Student: Which surface of bacterial glutathione S-transferase GST-6.0 does this minibinder cover?

Target: MALKLWHCAGSRSIRPLWTLLEMGLDFELETMLFPPRFAHPGYTELNPIGTVPFFTDSSDPDHLVSMTESTGISQYLADKYGPTDLAVLPSEPAYGDYLNWLHRGDATLTFPQTLVLRYTLLEPEATRLPKVAEDYTKWFFSRLRSVELALSDGREFLCADRFTLADISVGFALHFADLLSLKGGFKPFTLAYYERLTQRPNFHKAIANDGPQNILEGL

Starting binder: SFILFEKLEEYGKSNPQVQAIIDFYLKTRAELGDEPEDLAQRSEDDIEFAQAIVSVAKVDKEVLQELKDNGFTYRNVYDLPYELNQ

Co-folded model of the target and the binder:
């Protein structure tokens, strides 16, 4: 198959995986244990920075496409393999809103949560900084108010009166928060929106490999 | 605490995936110097090593049981590299 995605459960690779599923594209999926730099032999020969996702499009034998940015991969798929309602076109009034939500989902809403994870769980106890985890939790919820405000007019989706990549991008950010046990802090419109997204069959398929996030608590 | 890493090394002898993770970690650690970028890489390697061990336990019941039998918890598995440096 011309399209291949390297994916880890519970990670940003859910954005392009969910996009591939919603578009019904044929693709090869390589599911890896996280982090693949240590847990997937040979991964850094493929992706030297060791990040997830990694994506290739080999449909043009003269130009292999290789990408690492989750939202960029989703946009590439929608733009190249469309037409699809997942994309908002430059000619549509919502185009600026769509781009803004697409990138906010990762840069503004996902990144602070990676610091919450690192300083809540991943750092050794001796160097764990509870204040950092606390501050970036507040940062996340402060910025999440933008989602609540936008949804407060009763809209079903973030922009363009339909499900788009904006919803996939932000939807993953909300899913990541759920995995971090932060869902209890979602305001009512945000919570209802997240619950609607979780009802989508392709969301279920995208997270099917998200095995038990609490397996560590069983140790 | 030194007992936990030693136990993991001993178990690795009978589990090729765990052994490969340990071998890669020790190799990369041995290649790092004292420059600021090396110190940052060591910190990331320490975290990623522990994450990899946890990930194996999520899909391999024998690894999970071995970790539990030897006193590993979700909290102290991330302390493995710190204890190694003690």
């Amino acid at each position: 198959m011309a399209l291949k995605l390297w994916h880890c459960a519970g990670s940003r690779s859910i954005r392009p995986l969910w996009t591939l599923l919603e578009m019904g594209l044929d693709f090869e999926l390589e599911t890896m244990l996280f982090p693949p730099r240590f847990a997937h032999p040979g991964y850094t020969e493929l992706n030297p920075i060791g990040t997830v996702p990694f994506f290739t499009d080999s449909s043009d034998p003269d130009h292999l496409v290789s990408m690492t940015e989750s939202t960029g991969i989703s946009q590439y798929l929608a733009d190249k393999y469309g037409p699809t309602d997942l994309a908002v076109l430059p000619s549509e009034p919502a185009y600026g809103d769509y781009l803004n939500w697409l990138h906010r989902g990762d840069a503004t809403l996902t990144f602070p949560q990676t610091l919450v994870l690192r300083y809540t769980l991943l750092e050794p106890e001796a160097t764990r900084l509870p204040k950092v985890a606390e501050d970036y939790t507040k940062w996340f919820f402060s910025r999440l108010r933008s989602v609540e405000l936008a949804l407060s007019d009763g809209r079903e989706f973030l922009c363009a009166d339909r499900f788009t990549l904006a919803d996939i991008s932000v939807g993953f950010a909300l899913h990541f928060a759920d995995l971090l046990s932060l869902k209890g802090g979602f305001k009512p419109f945000t919570l209802a929106y997240y619950e609607r997204l979780t009802q989508r069959p392709n969301f279920h398929k995208a997270i099917a490999n998200d095995g038990p996030q609490n397996i560590l608590e069983g140790l | 605490s030194f007992i936990l890493f030693e136990k993991l090394e001993e178990y690795g002898k009978s589990n090729p995936q765990v052994q490969a993770i340990i071998d890669f970690y020790l190799k990369t650690r041995a290649e790092l110097g004292d420059e600021p970028e090396d110190l940052a890489q060591r910190s990331e390697d320490d975290i990623e090593f522990a994450q990899a061990i946890v990930s194996v336990a999520k899909v391999d019941k024998e690894v999970l049981q071995e970790l539990k039998d030897n006193g590993f918890t979700y909290r102290n598995v991330y302390d493995l590299p710190y204890e190694l440096n003690q």

Tutor: It covers target residues Leu33 to Ala39, Arg118 to Arg128, and the tail from Ile215 to Leu219. All structures and binding effects here come from computation rather than experiment. Each mutant is compared with the template, the best design so far.

Student: Binder Phe2, in a loop, and Lys7, in helix 1, make no lasting target contact. Should I prioritize F2S with K7Y?

Tutor: Yes, predicted binding rises, and this becomes the template. Neither new residue engages the target. Binder Ile47 gains target Glu123 and binder Gln51 loses target Leu122, but the cause is unclear.

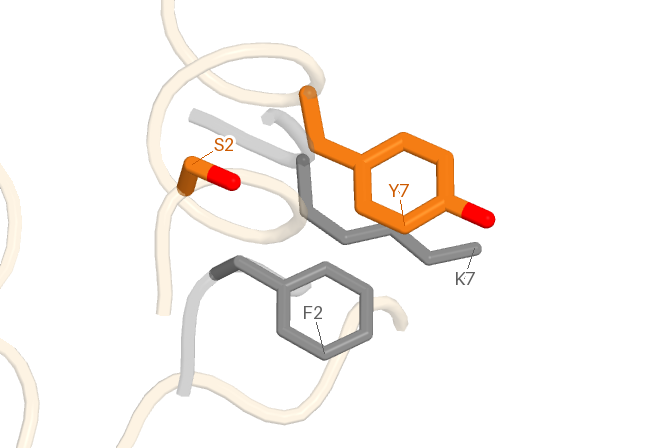
F2S and K7Y, old side chains gray and new orange, with no target residue (otherwise blue) in range. These views use one predicted model apiece and draw its polar contacts as dashes; a bond that most other predictions lack is treated as absent in the text.

Student: Gln51, in binder helix 3, rests against target Phe34 and Pro35. Should Q51T be avoided?

Tutor: No, it boosts predicted binding and is kept. Threonine touches the same pair; its compact, branched side chain may suit that nonpolar patch better.

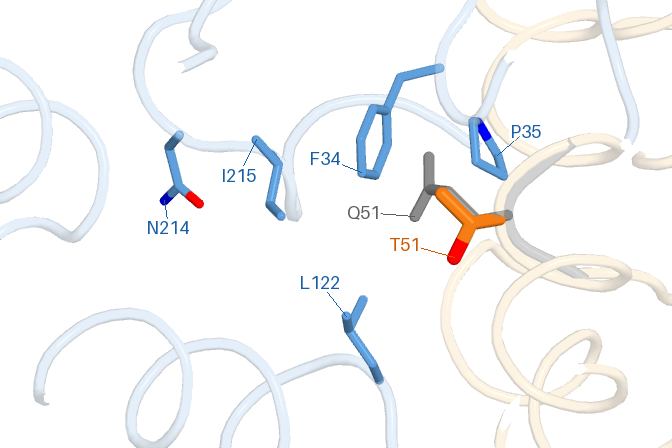
Q51T beside target Phe34 and Pro35.

Student: Binder loop residue Glu35 has no steady partner, while Asp45 in helix 3 salt-bridges target Arg37 and touches Phe38. Is binding better or worse after E35S and D45N?

Tutor: Much worse, by prediction. Asn45 lies against target Pro124 instead. The lost salt bridge may be a symptom of altered docking rather than its cause.

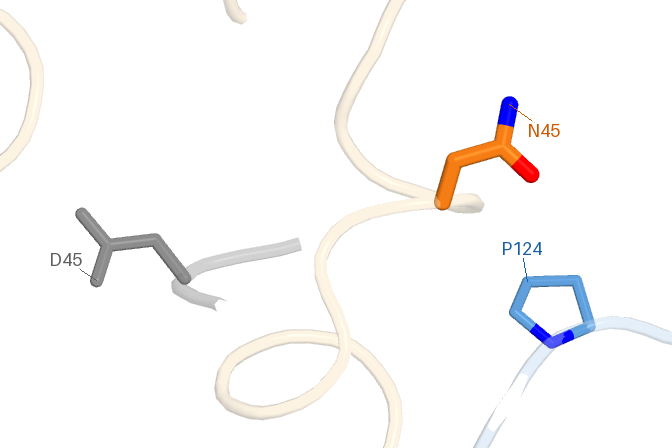
D45N near target Pro124, with the old binder overlaid on the new pose.

Student: Binder Ile21 touches target Phe38, and binder Glu48 meets target Pro35, Arg37 and Phe38. Binder Ala52 grazes that patch, while Arg75 sits near target Arg128. Is it true that I21L, E48Q, A52I and R75D together impair recognition?

Tutor: True, predicted recognition suffers greatly, and no reliable pose emerges. Losing Glu48's salt bridge to Arg37 or crowding position 52 could be responsible.

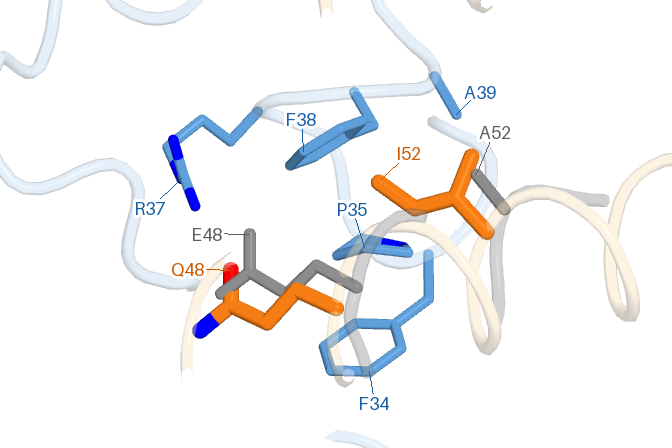
E48Q and A52I on the earlier pose, near target Pro35, Arg37 and Phe38.

Student: Binder Ile3 and Ile22, in helices 1 and 2, lack steady target contacts, like Glu35; Asp45 pairs with target Arg37. Is I3E, I22V, E35S and D45N an improvement?

Tutor: Yes, a predicted improvement, and all four enter the template. Asn45 hydrogen-bonds to target Arg37 and touches Phe38, so its charge seems dispensable. Adding I3E and I22V rescues the previously harmful pair, though contacts don't show how.

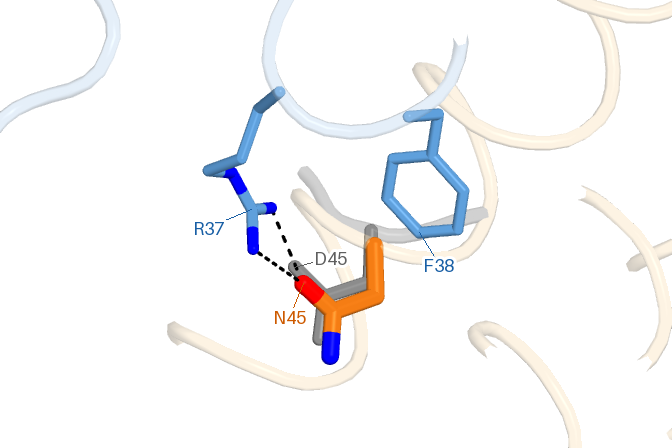
D45N beside target Arg37 and Phe38.

Student: Binder Glu48 and Ala52 face the target's Phe38 patch. In helix 5, Tyr74 touches target Gly218 and Leu219, and Arg75 hydrogen-bonds to the target backbone at Leu121 and Glu123. Should I prioritize E48Q, A52P, Y74F and R75Y?

Tutor: No, predicted binding falls steeply, with no dependable placement. Proline may disrupt helix 3, and the polar contacts of Glu48 and Arg75 are probably weakened.

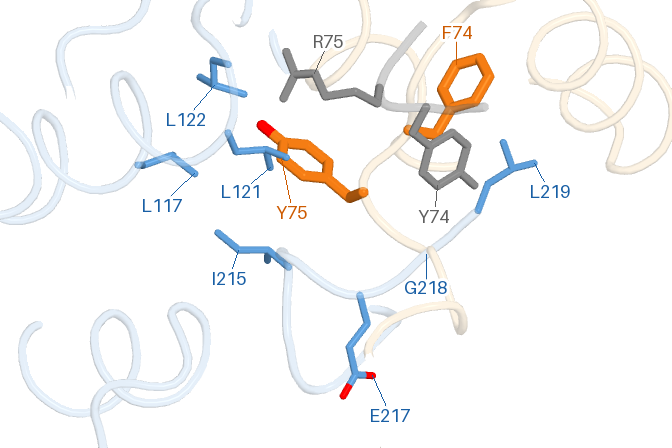
R75Y and Y74F on the earlier pose, near target Leu121, Gly218 and Leu219.

Student: Binder Phe24 leans on target Phe38, which binder Ala52 brushes. Ser55 and Lys58 hydrogen-bond to the target backbone at Phe34 and Ile215, respectively. Should F24L, A52S, S55P and K58I be avoided?

Tutor: Yes, modelled binding drops sharply and the pose is uncertain. Proline and isoleucine side chains cannot make those hydrogen bonds, which may contribute.

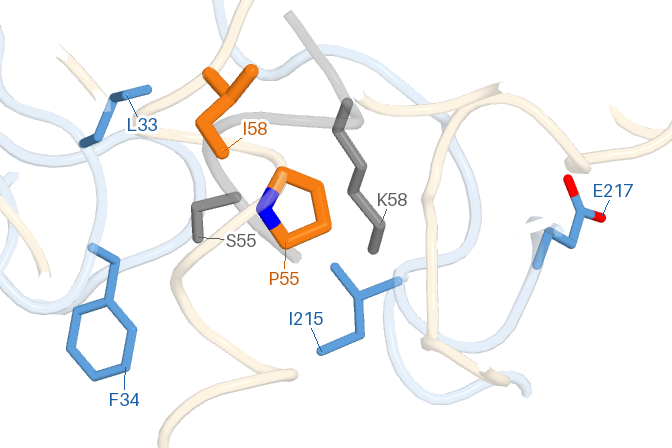
K58I and S55P on the earlier pose, near target Phe34 and Ile215.

Student: Binder Arg29 and Leu39, in helices 2 and 3, have no stable target contact. Better or worse after R29K and L39K?

Tutor: Neither; predicted binding is similar, so the template stays. Neither lysine engages the target. Binder Glu44 gains a salt bridge to target Arg118, and binder Thr51 and Lys58 settle against target Ile215, perhaps offset by binder Arg75 losing target Glu123.

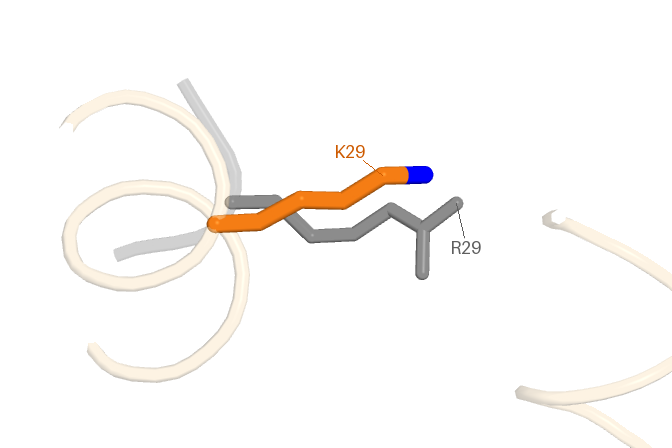
R29K, with no target residue in range.

Student: Binder Phe24 contacts target Phe38, and binder Tyr74 meets the target's tail. Is it true that F24L with Y74F impairs recognition?

Tutor: True, and severely in the prediction. The pose shifts, with Leu24 still on target Phe38 and Phe74 on target Leu216 and Leu219. The missing ring at 24 or hydroxyl at 74 could be responsible.

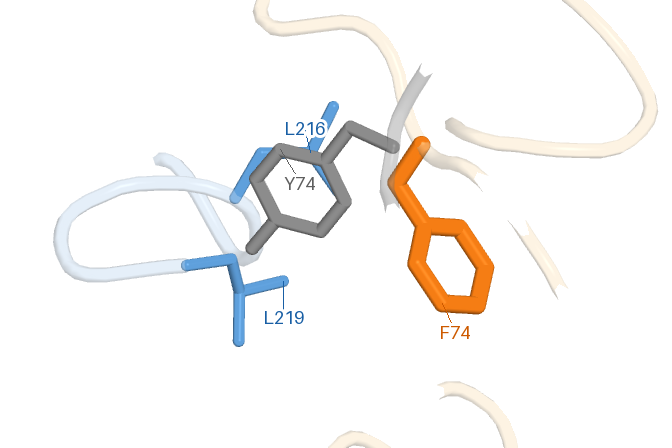
Y74F near target Leu216 and Leu219, with the old binder overlaid on the new pose.

Student: Binder Ala52 only skims target Phe34, Pro35, Phe38 and Ala39. Is A52Q an improvement?

Tutor: No, a large predicted regression, without a trustworthy pose. There is probably too little room for a long, polar side chain.

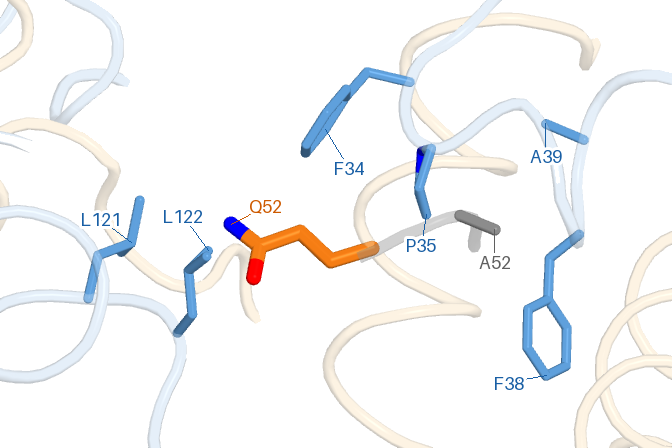
A52Q on the earlier pose, among target Phe34, Pro35, Phe38 and Ala39.

Student: Tyr25, in binder helix 2, presses on target Phe38, and binder Glu44 grazes target Arg37. Should I prioritize Y25H with E44D?

Tutor: No, expected binding falls heavily. Neither replacement holds a contact, and the binder shifts, losing contacts with target Arg118, Glu123 and Leu219. The smaller, more polar histidine may cover Phe38 poorly.

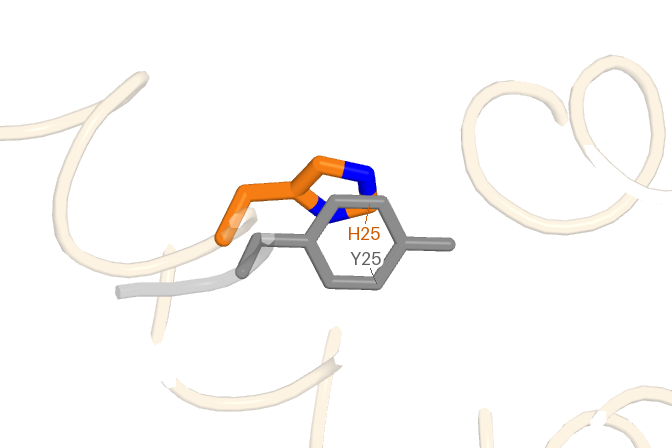
Y25H, with the old binder overlaid on the new pose and no target residue in range.

Student: Binder Tyr25, Gln41 and Asn45 gather around target Arg37 and Phe38, while binder Ser55 bonds to target Phe34. Should Y25G, Q41S, N45D and S55M be avoided?

Tutor: Yes, computed binding plunges, leaving no clear pose. Aspartate works at 45 in earlier templates, so losing Tyr25's ring or Ser55's hydroxyl seems the likelier cause.

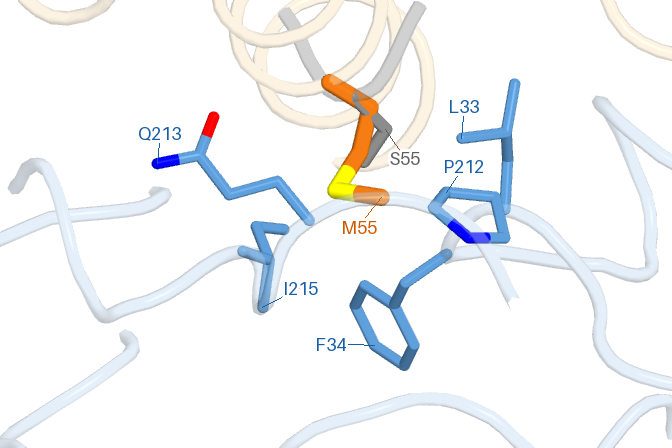
S55M near target Leu33, Phe34 and Ile215.

Student: Binder Ile21, Gln41, Glu48 and Thr51 line the patch formed by target Phe34, Pro35, Arg37 and Phe38. Better or worse after I21L, Q41Y, E48V and T51I?

Tutor: Far worse, by prediction, with the docking unresolved. Valine cannot salt-bridge Arg37, though any of the four could contribute.

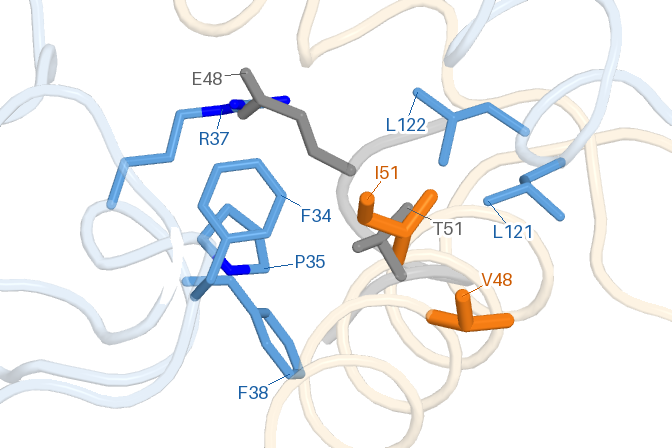
T51I and E48V near target Phe34, Pro35, Arg37 and Phe38.

Student: Binder Arg29 has no steady target partner. Is it true that R29K alone impairs recognition?

Tutor: True, predicted recognition is badly impaired, with no settled pose. Contacts don't explain this, and the same mutation is neutral alongside L39K, so interpret it cautiously.

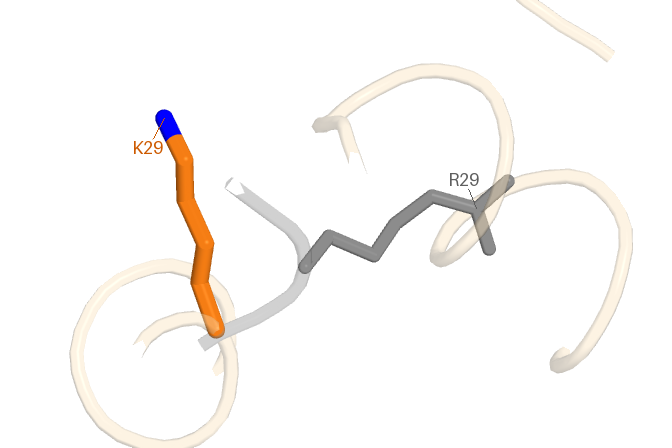
R29K on the earlier pose, with no target residue in range.

Student: Binder Glu44 and Glu48 face target Arg37, while binder Lys58 and Arg75 bond to the target's backbone. Is E44R, E48R, K58F and R75M an improvement?

Tutor: No, a major predicted regression, lacking a credible pose. The new arginines may repel Arg37, and the nonpolar replacements cannot supply those hydrogen bonds.

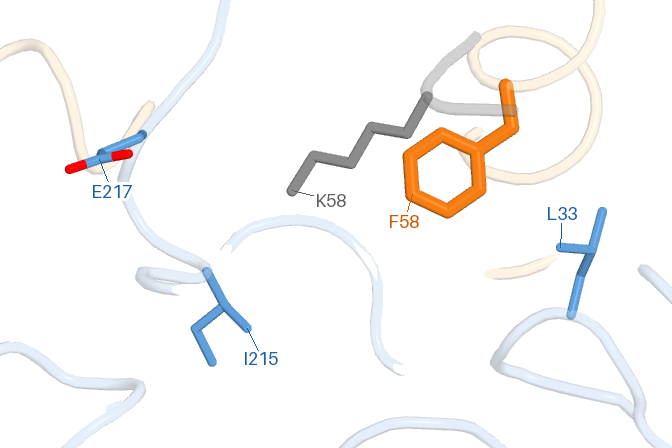
K58F on the earlier pose, near target Leu33, Ile215 and Glu217.

Student: Tyr82, in binder helix 5, lies against target Pro124, Ala126 and Thr127. Should I prioritize Y82W?

Tutor: No, modelled binding falls sharply, and no placement is convincing. Tryptophan may be too bulky for this loop, or tyrosine's hydroxyl may matter.

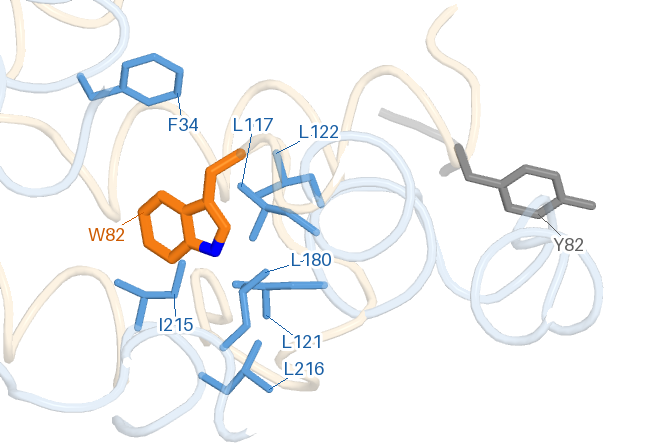
Y82W on the earlier pose, with target Phe34, Leu121 and Leu122.

Student: Which design comes out best?

Tutor: The one carrying F2S, I3E, K7Y, I22V, E35S, D45N and Q51T, predicted to bind far better than the start, with a confidently modelled interface.

Its sequence: SSELFEYLEEYGKSNPQVQAIVDFYLKTRAELGDSPEDLAQRSENDIEFATAIVSVAKVDKEVLQELKDNGFTYRNVYDLPYELNQ

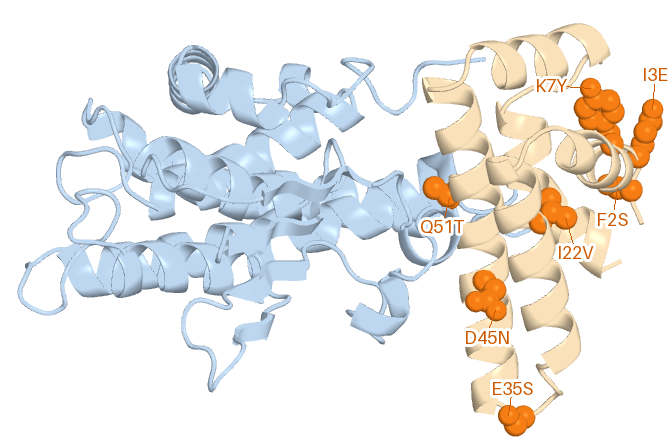
The final complex, target pale blue and binder pale orange, with changed side chains as orange spheres.

Student: What does this target want from a binder?

Tutor: The predictions favor enclosing target Phe38 with binder Ile21, Phe24, Tyr25 and Phe49, and meeting target Arg37 with an acid at 48 and a hydrogen-bond partner at 45. Nearby, they prefer compact threonine at 51 and little alanine at 52.

Binder Ser55, Lys58 and Arg75 supply hydrogen bonds to the target's backbone. Binder Ile47 and Tyr78 cover target Leu122, while tyrosines at 74 and 82 meet the target's tail and Pro124 loop.

The predictions argue against glutamine at 52 and tryptophan at 82. Less certainly, because those mutations come in groups, they also disfavor prolines in helix 3, removing the acid at 48, and shrinking the aromatic residues around target Phe38.